# A minibinder against a Sphingomonas sugar transport substrate-binding protein

The target came from the substrate-binding protein of an ABC-type sugar transport system in Sphingomonas, and its sequence may represent a single domain.

Target sequence: MSRLSMRRTLIAMAATAALPALAAAAPGGETIYVHQYFSDDSYTEQVGRELDRCTQQGVQAGTLFGTWTPYVIDTPTAICRDGNKYPLE

Starting sequence of the 89-residue minibinder: QQQRRRRPLPRALRRRIKRQIRRYIRRRGLGPEYRATRRLVRAGRVGLLTTPEQQFMYILVMLLENDKVDYSEFFNDDDEINMFLEFLQ

Structure prediction before any mutation:
């Protein structure tokens, strides 16, 4: 006695996980910063500095000169779009 | 394979970088840290340089002591070189 395969109506409820949007779709580009690291919360003695790099994949970390601390001042310097730097404004 | 087009830095800029590094080390009293790092570099034990401070000392040792250093190893562009020189001041 063979059983017929059940007719399976395809009830596939695909849970489409919403992935976070990558920065490559961001209109207007991403901001490039200089990061200054200070020794304490008086923000007087700079102990580290790094400049963000602009790539086609977006903004990425540059070389850190000195060291980093939790006492940071971030200053915008450019807009990064498709691997190119543009002036602020 | 070396397909990238490297651009050697002008001799005057290389001399300025070295002068500013020596001044920075002296002004900050970093002679012992510099010599300790140089010892590890000369022994081929750079894998022991793991902290941001040690990695920064490594950069300084390479720029001062290795006449064949590839500046693109540490600097992405002229903006990063200028930011480095400003940090040393």
């Amino acid at each position: 006695m063979s059983r017929l395969s059940m007719r399976r109506t395809l009830i596939a409820m695909a849970a489409t996980a919403a992935l976070p949007a990558l920065a490559a779709a961001a209109p207007g580009g991403e901001t490039i910063y200089v990061h200054q690291y200070f020794s304490d919360d008086s923000y007087t003695e700079q102990v580290g500095r790094e400049l963000d790099r602009c790539t086609q994949q977006g903004v990425q970390a540059g070389t850190l000169f000195g060291t980093w601390t939790p006492y940071v001042i971030d200053t915008p310097t450019a807009i990064c779009r498709d691997g190119n730097k543009y002036p602020l404004e | 394979q070396q397909q990238r087009r490297r651009r050697p830095l002008p001799r005057a800029l290389r001399r300025r970088i070295k002068r500013q590094i020596r001044r920075y080390i002296r002004r900050r009293g970093l002679g012992p840290e510099y010599r300790a790092t140089r010892r590890l570099v000369r022994a081929g034990r750079v894998g022991l340089l793991t902290t941001p401070e040690q990695q920064f000392m490594y950069i300084l040792v390479m720029l001062l002591e290795n006449d064949k250093v590839d500046y693109s190893e540490f600097f992405n562009d002229d903006d990063e070189i200028n930011m480095f020189l400003e940090f040393l001041q």

The site combined strand residues of the target, including V47, G48, R49, L51 and K85, with loop residues, including R53, C54 and the stretch from G62 to T67. The binder met it with helix 3, helix 4 and the loop between them. All structures and binding effects described here were computed from modelled interfaces, and none was measured. Each trial was made from, and compared with, the best design so far, called the baseline.

## Trial 1: F84Y

For the F84Y variant, predicted affinity relative to the baseline fell sharply. The binder's F84, in helix 4, had rested against the target's F65, but with tyrosine no reliable complex could be modelled. The added hydroxyl may have been too polar or too bulky for this hydrophobic contact.

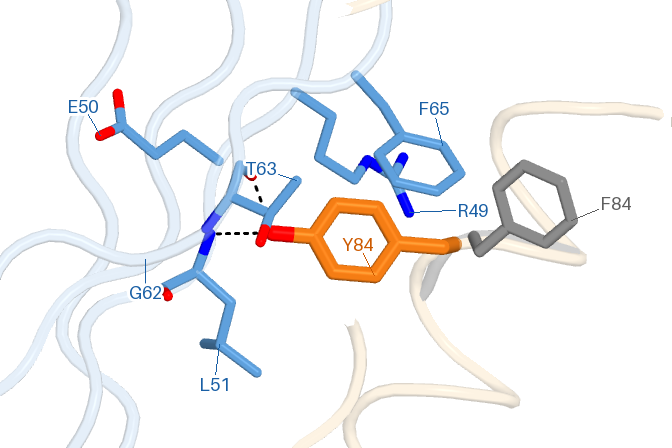
F84Y near the target's R49, L51, T63 and F65, with the old side chain gray, the new one orange and target residues blue. In every panel, a dashed line is a polar contact in that particular model; a bond that most other predictions lack is treated as absent in the text.

## Trial 2: D79N

D79N pushed predicted binding far downward. In helix 4, the binder's D79 had formed a salt bridge with the target's K85, whereas the variant had no dependable placement. Asparagine keeps the size of aspartate without its charge, which suggested that the charge mattered.

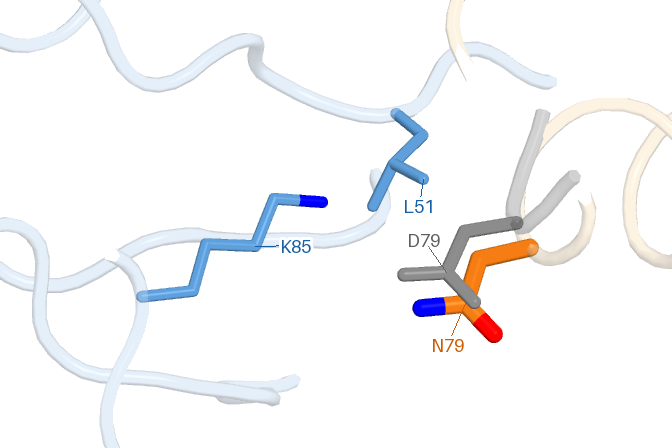
D79N laid onto the baseline pose, beside the target's L51 and K85.

## Trial 3: D79P

With D79P, the design was predicted to bind much more loosely than the baseline. Its pose was again uncertain. Proline, like asparagine, could not supply the salt bridge to the target's K85, and it may also have strained the binder's backbone.

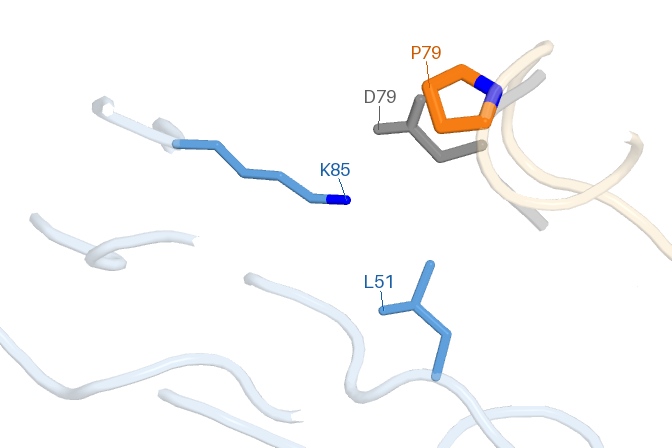
D79P overlaid on the baseline pose, with the target's L51 and K85.

## Trial 4: Q20A/E33Q/Q55M

For the Q20A/E33Q/Q55M variant, predicted affinity rose. These binder positions, in helices 1, 2 and 3 respectively, made no lasting contact with the target before or after. The contacts therefore did not explain the gain, and no single replacement could be credited. All three were carried forward.

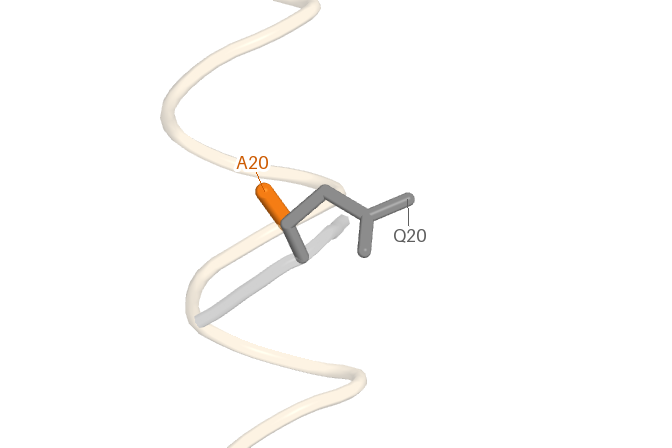
Q20A, with no target residue close enough to be drawn.

## Trial 5: R45L/M83Q

R45L/M83Q moved predicted binding upward. The binder's loop position 45 stayed out of steady contact. In helix 4, M83 had lain against the target's R49, E50, L51 and F65; Q83 instead touched V34 and L51 and hydrogen-bonded to R49. The binder's E86 lost its salt bridge to that arginine but still leaned on it.

Glutamine plausibly suited a spot where polar and nonpolar groups met, although its effect could not be separated from that of R45L. Both replacements entered the baseline.

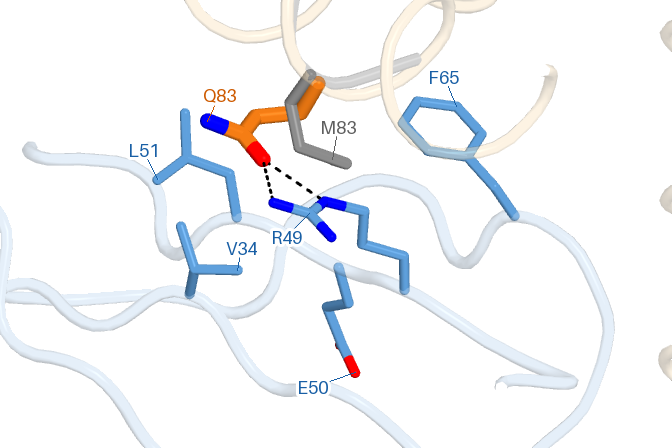
M83Q among the target's V34, R49, E50, L51 and F65.

## Trial 6: F74H/E80W/F87Y

The F74H/E80W/F87Y design was predicted to be a far looser binder, and its position on the target was unresolved. The backbone of the binder's loop residue F74 had hydrogen-bonded to the target's T63. In helix 4, E80 had paired with the target's R53, hydrogen-bonded to T63 and touched F65, while F87 had covered the target's Q46 to R49, F65 and G66. Tryptophan could not reproduce the carboxylate's bonds, but any of the replacements might have contributed.

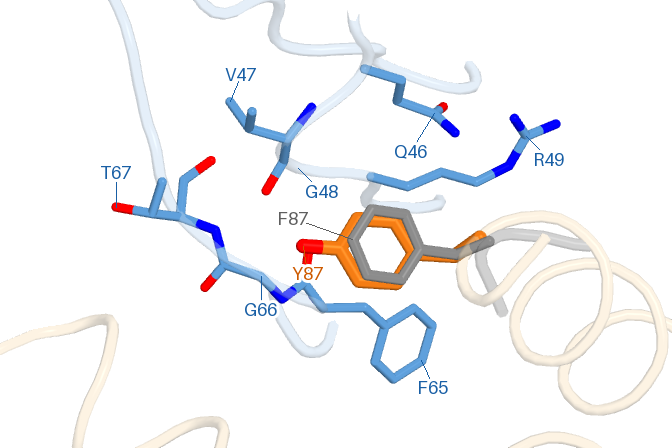
F87Y placed on the baseline pose, near the target's Q46 to R49 and F65 to T67.

## Trial 7: F56N

For F56N, computed affinity dropped steeply. The binder's F56, in helix 3, had lain over the target's F65 and G66; N56 made only a hydrogen bond to the G66 backbone. The binder's P52 and E53 also lost their contacts with the target's T67. The ring apparently held helix 3 against this loop in a way that the small amide could not.

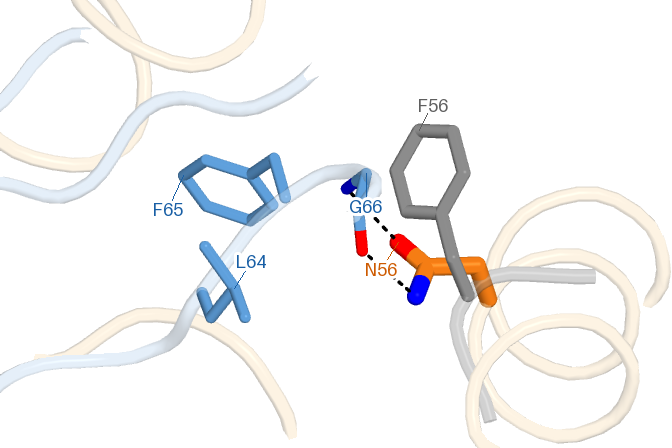
F56N beside the target's L64, F65 and G66.

## Trial 8: D77K/E80I

D77K/E80I drove predicted binding far down, leaving no trustworthy model of the complex. The binder's loop residue D77 had formed a salt bridge with the target's K85, and E80 another with the target's R53. Lysine brought a like charge toward K85, and isoleucine offered R53 no partner. Either could have accounted for the loss.

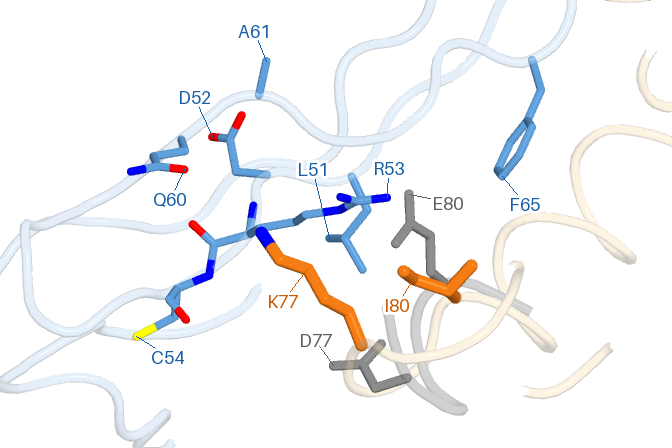
D77K/E80I laid onto the baseline pose, with target residues including L51, R53, C54 and F65.

## Trial 9: F56S/N76D

F56S/N76D gave a design expected to bind much more weakly, with no settled pose. Serine removed the binder's ring from the target's F65 and G66, as asparagine had. In the binder's loop, N76 had touched the target's R53. An aspartate there might seem a natural partner for arginine, but its own effect could not be read from this pair.

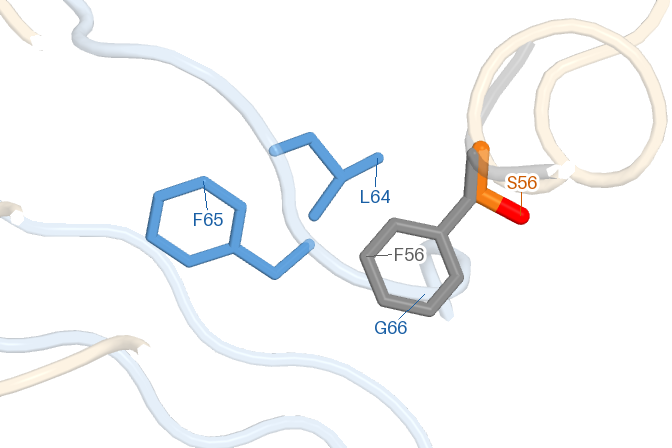
F56S overlaid on the baseline pose, near the target's L64, F65 and G66.

## Trial 10: D79N/Q83R/F87K

For the D79N/Q83R/F87K variant, predicted affinity fell a long way, and no credible complex emerged. D79N, already damaging alone, removed a salt bridge to the target's K85. The other replacements, also in helix 4, introduced positive charges where the binder's Q83 and F87 had contacted the target's R49, and may have added repulsion.

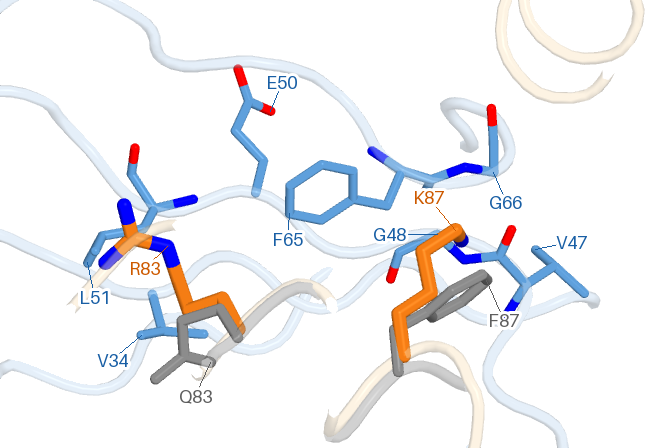
Q83R and F87K placed on the baseline pose, near the target's V34, V47, G48, L51 and F65.

## Trial 11: F84W/F87N

F84W/F87N sent predicted binding sharply downward, and the binder could not be placed with confidence. Both of the replaced phenylalanines had touched the target's F65. Tryptophan may have crowded that contact, while asparagine probably could not cover the flat surface that the binder's F87 had occupied around the target's G48 and G66.

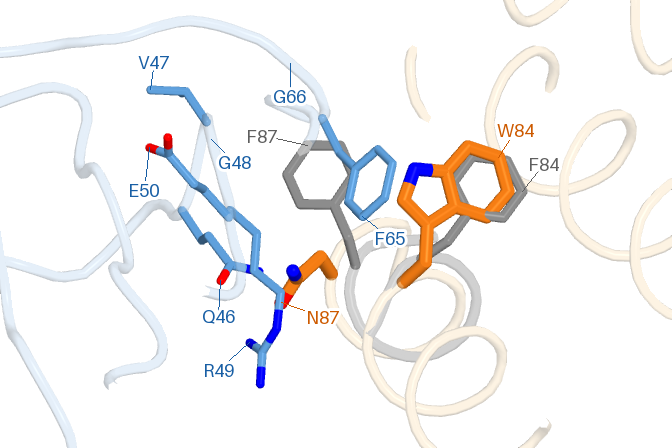
F84W/F87N laid onto the baseline pose, with the target's Q46 to E50, F65 and G66.

## Trial 12: T37I/E86N

With T37I/E86N, the design was predicted to bind far less tightly and had no well-defined pose. The binder's T37, in helix 2, had made no steady target contact, while E86, in helix 4, had rested against the target's R49. Losing an acid near that arginine may have been costly, but an effect of T37I on the fold was also possible.

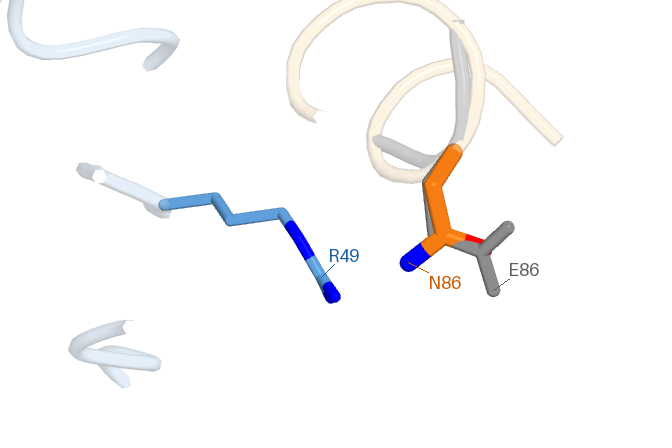
E86N overlaid on the baseline pose, beside the target's R49.

## Trial 13: F56M/N76F

For F56M/N76F, modelled affinity declined greatly. The binder's F76 touched the target's C54 as well as R53, but M56 kept none of the ring's contacts with the target's F65 and G66. The pose shifted, and the binder's P52 and E53 let go of the target's T67. The resemblance to F56N suggested that losing the ring was responsible, though N76F was not tested alone.

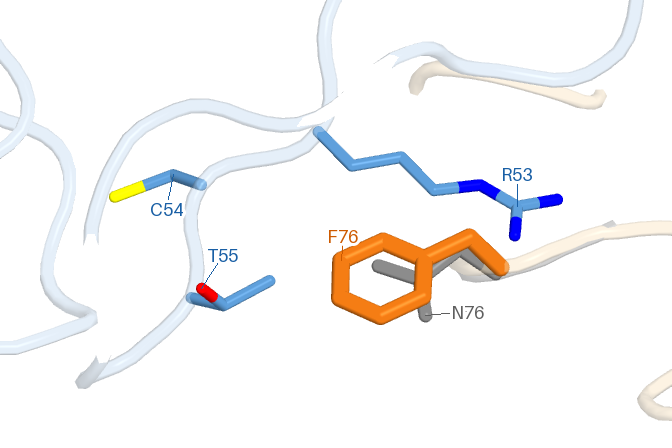
N76F beside the target's R53, C54 and T55.

## Trial 14: N76Q

N76Q pushed predicted binding upward. The binder's Q76 kept the contact with the target's R53 and added a hydrogen bond to the backbone of C54, presumably because the extra methylene brought its amide within reach. The backbone of the binder's F74 gained a hydrogen bond to the target's R53. The binder's E80 lost its bond to the side chain of the target's T63 but kept the one to its backbone. N76Q was carried forward.

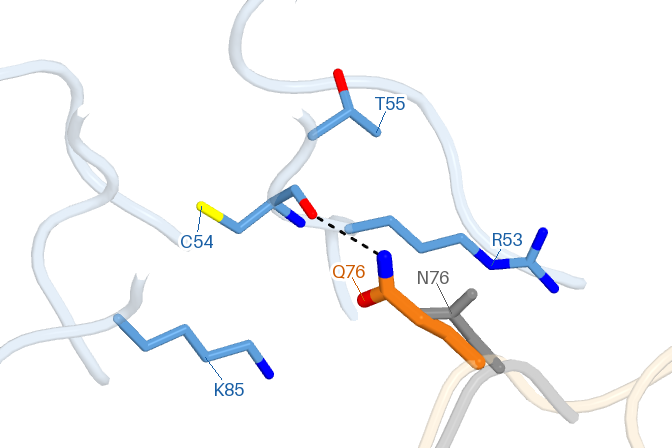
N76Q with the target's R53, C54, T55 and K85.

## Trial 15: F74Q/F75Y/F84T

The F74Q/F75Y/F84T design was predicted to be a much looser binder, with no convincing placement. The binder's F74 had bonded to the target's R53 and T63 through its backbone, and F75 and F84 had both touched the target's F65. Making all these side chains more polar probably weakened the hydrophobic cluster or reshaped the binder's loop.

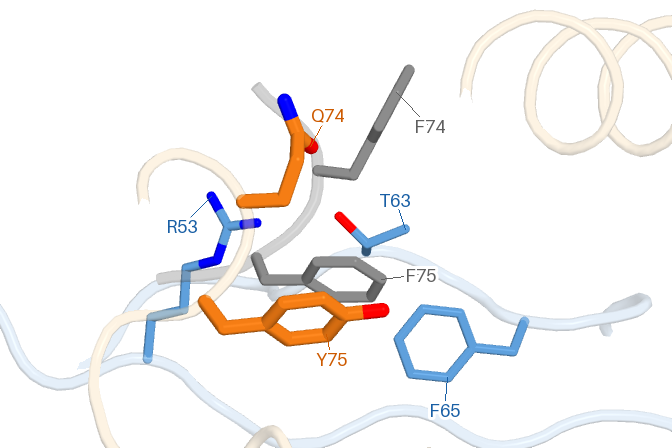
F74Q and F75Y placed on the baseline pose, near the target's R53, T63 and F65.

## Trial 16: Q83V/F84M

For Q83V/F84M, predicted affinity stayed about level. The binder's V83 gave up the hydrogen bond to the target's R49 and the contact with V34, and lay against R49, L51 and F65. The binder's M84 still touched the target's F65, and E86 regained its salt bridge to R49. Flexible, nonpolar methionine could apparently stand in for the ring, at least alongside valine. The baseline was retained.

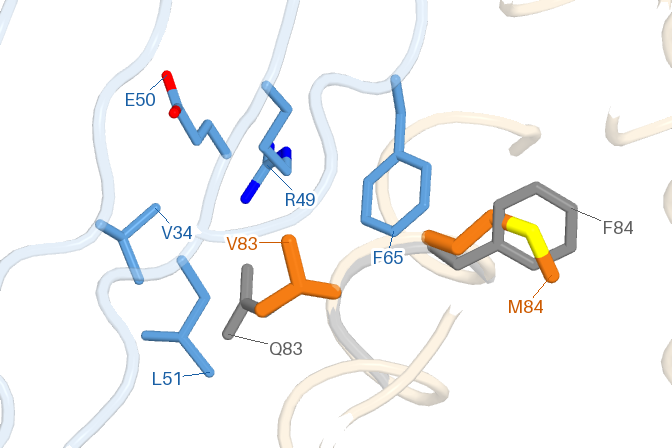
Q83V/F84M among the target's V34, R49, E50, L51 and F65.

## Trial 17: Q76D

Q76D pulled predicted binding far downward and left the pose in doubt. The binder's Q76 had touched the target's R53 and hydrogen-bonded to the C54 backbone. Aspartate is shorter and has no side-chain hydrogen-bond donor. Since asparagine, of similar size, had been tolerated, extra charge beside the binder's D77, D79 and E80 may have been the greater problem.

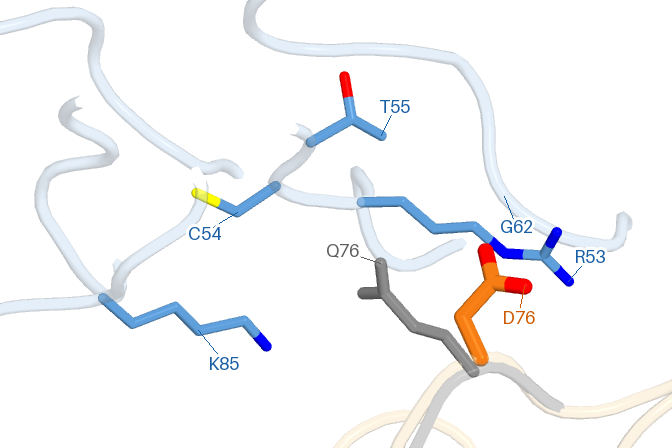
Q76D laid onto the baseline pose, with the target's R53, C54, T55, G62 and K85.

## Trial 18: D77V

With D77V, the design was expected to bind far more weakly, and no reliable complex was obtained. Valine could not replace the salt bridge from the binder's D77 to the target's K85. Together with the D79 trials, this suggested that neither aspartate could cover for the other.

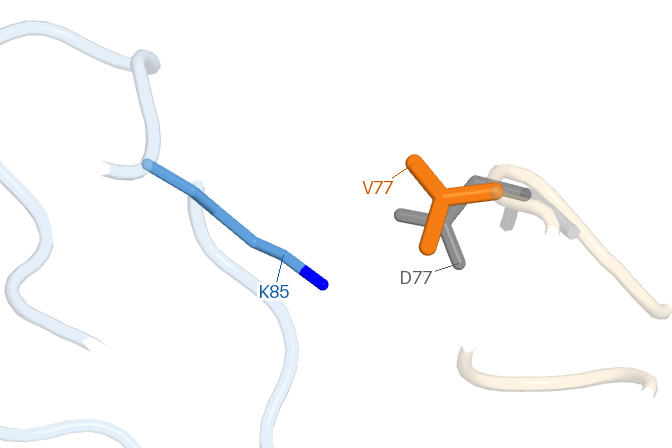
D77V overlaid on the baseline pose, beside the target's K85.

## Trial 19: E80D

For the E80D variant, predicted affinity fell steeply. The binder's E80 had engaged the target's R53, T63 backbone and F65. D80 instead formed a salt bridge and a backbone hydrogen bond with the target's R49 and touched L51, while the binder's Q83 also came to lean on R49. With the charge preserved, the likely cause was a side chain too short for its original partners.

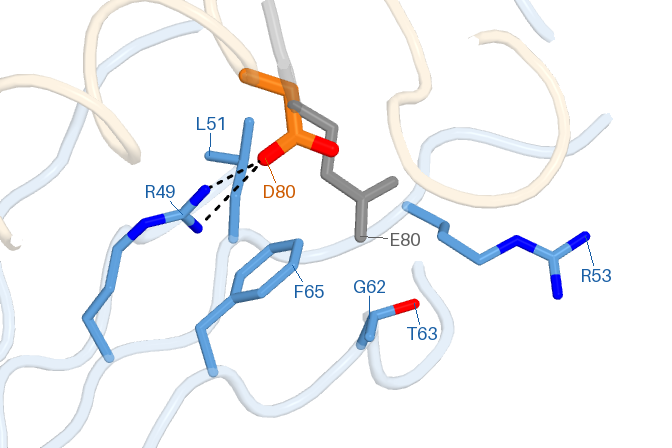
E80D among the target's R49, L51, R53, G62, T63 and F65.

## The resulting design

The best design came from trial 14 and carried Q20A/E33Q/R45L/Q55M/N76Q/M83Q. It had a confidently modelled interface and was predicted to bind far better than the starting design.

Final sequence: QQQRRRRPLPRALRRRIKRAIRRYIRRRGLGPQYRATRRLVRAGLVGLLTTPEQMFMYILVMLLENDKVDYSEFFQDDDEINQFLEFLQ

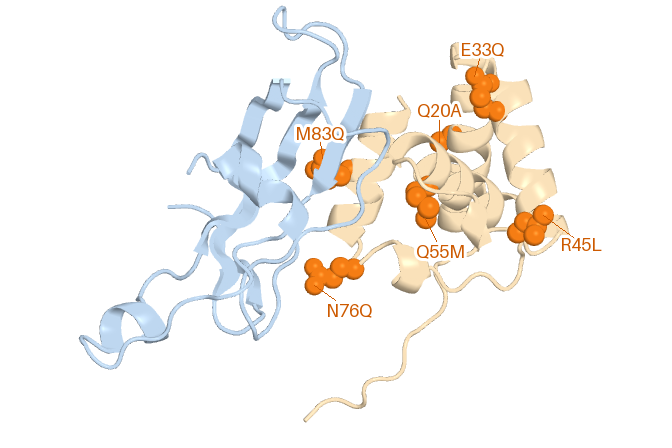
The whole final complex, with the target pale blue, the binder pale orange and side chains that differ from the start as orange spheres.

## What the target wants from a binder

The predictions favored a hydrophobic cluster around the target's F65, built from the binder's F56, F75, F84 and F87. Position 56 did best with phenylalanine, which appeared to hold P52 and E53 against the target's T67. Position 84 accepted methionine alongside V83, but not tyrosine. The case for F75 and F87 was less direct, since they were replaced only in combinations.

Around that cluster, the predictions favored precisely placed acids: the binder's D77 and D79 for the target's K85, and a full-length glutamate at 80 for the target's R53 and T63. Glutamine was preferred at binder position 76, where it reached the target's C54 backbone. Position 83 was more permissive, with methionine, glutamine and valine all appearing in well-modelled complexes.

The changes to avoid, by these predictions, were neutralizing the acids facing the target's K85, shortening the binder's E80, putting aspartate at 76, and making the side chains around the target's F65 more polar.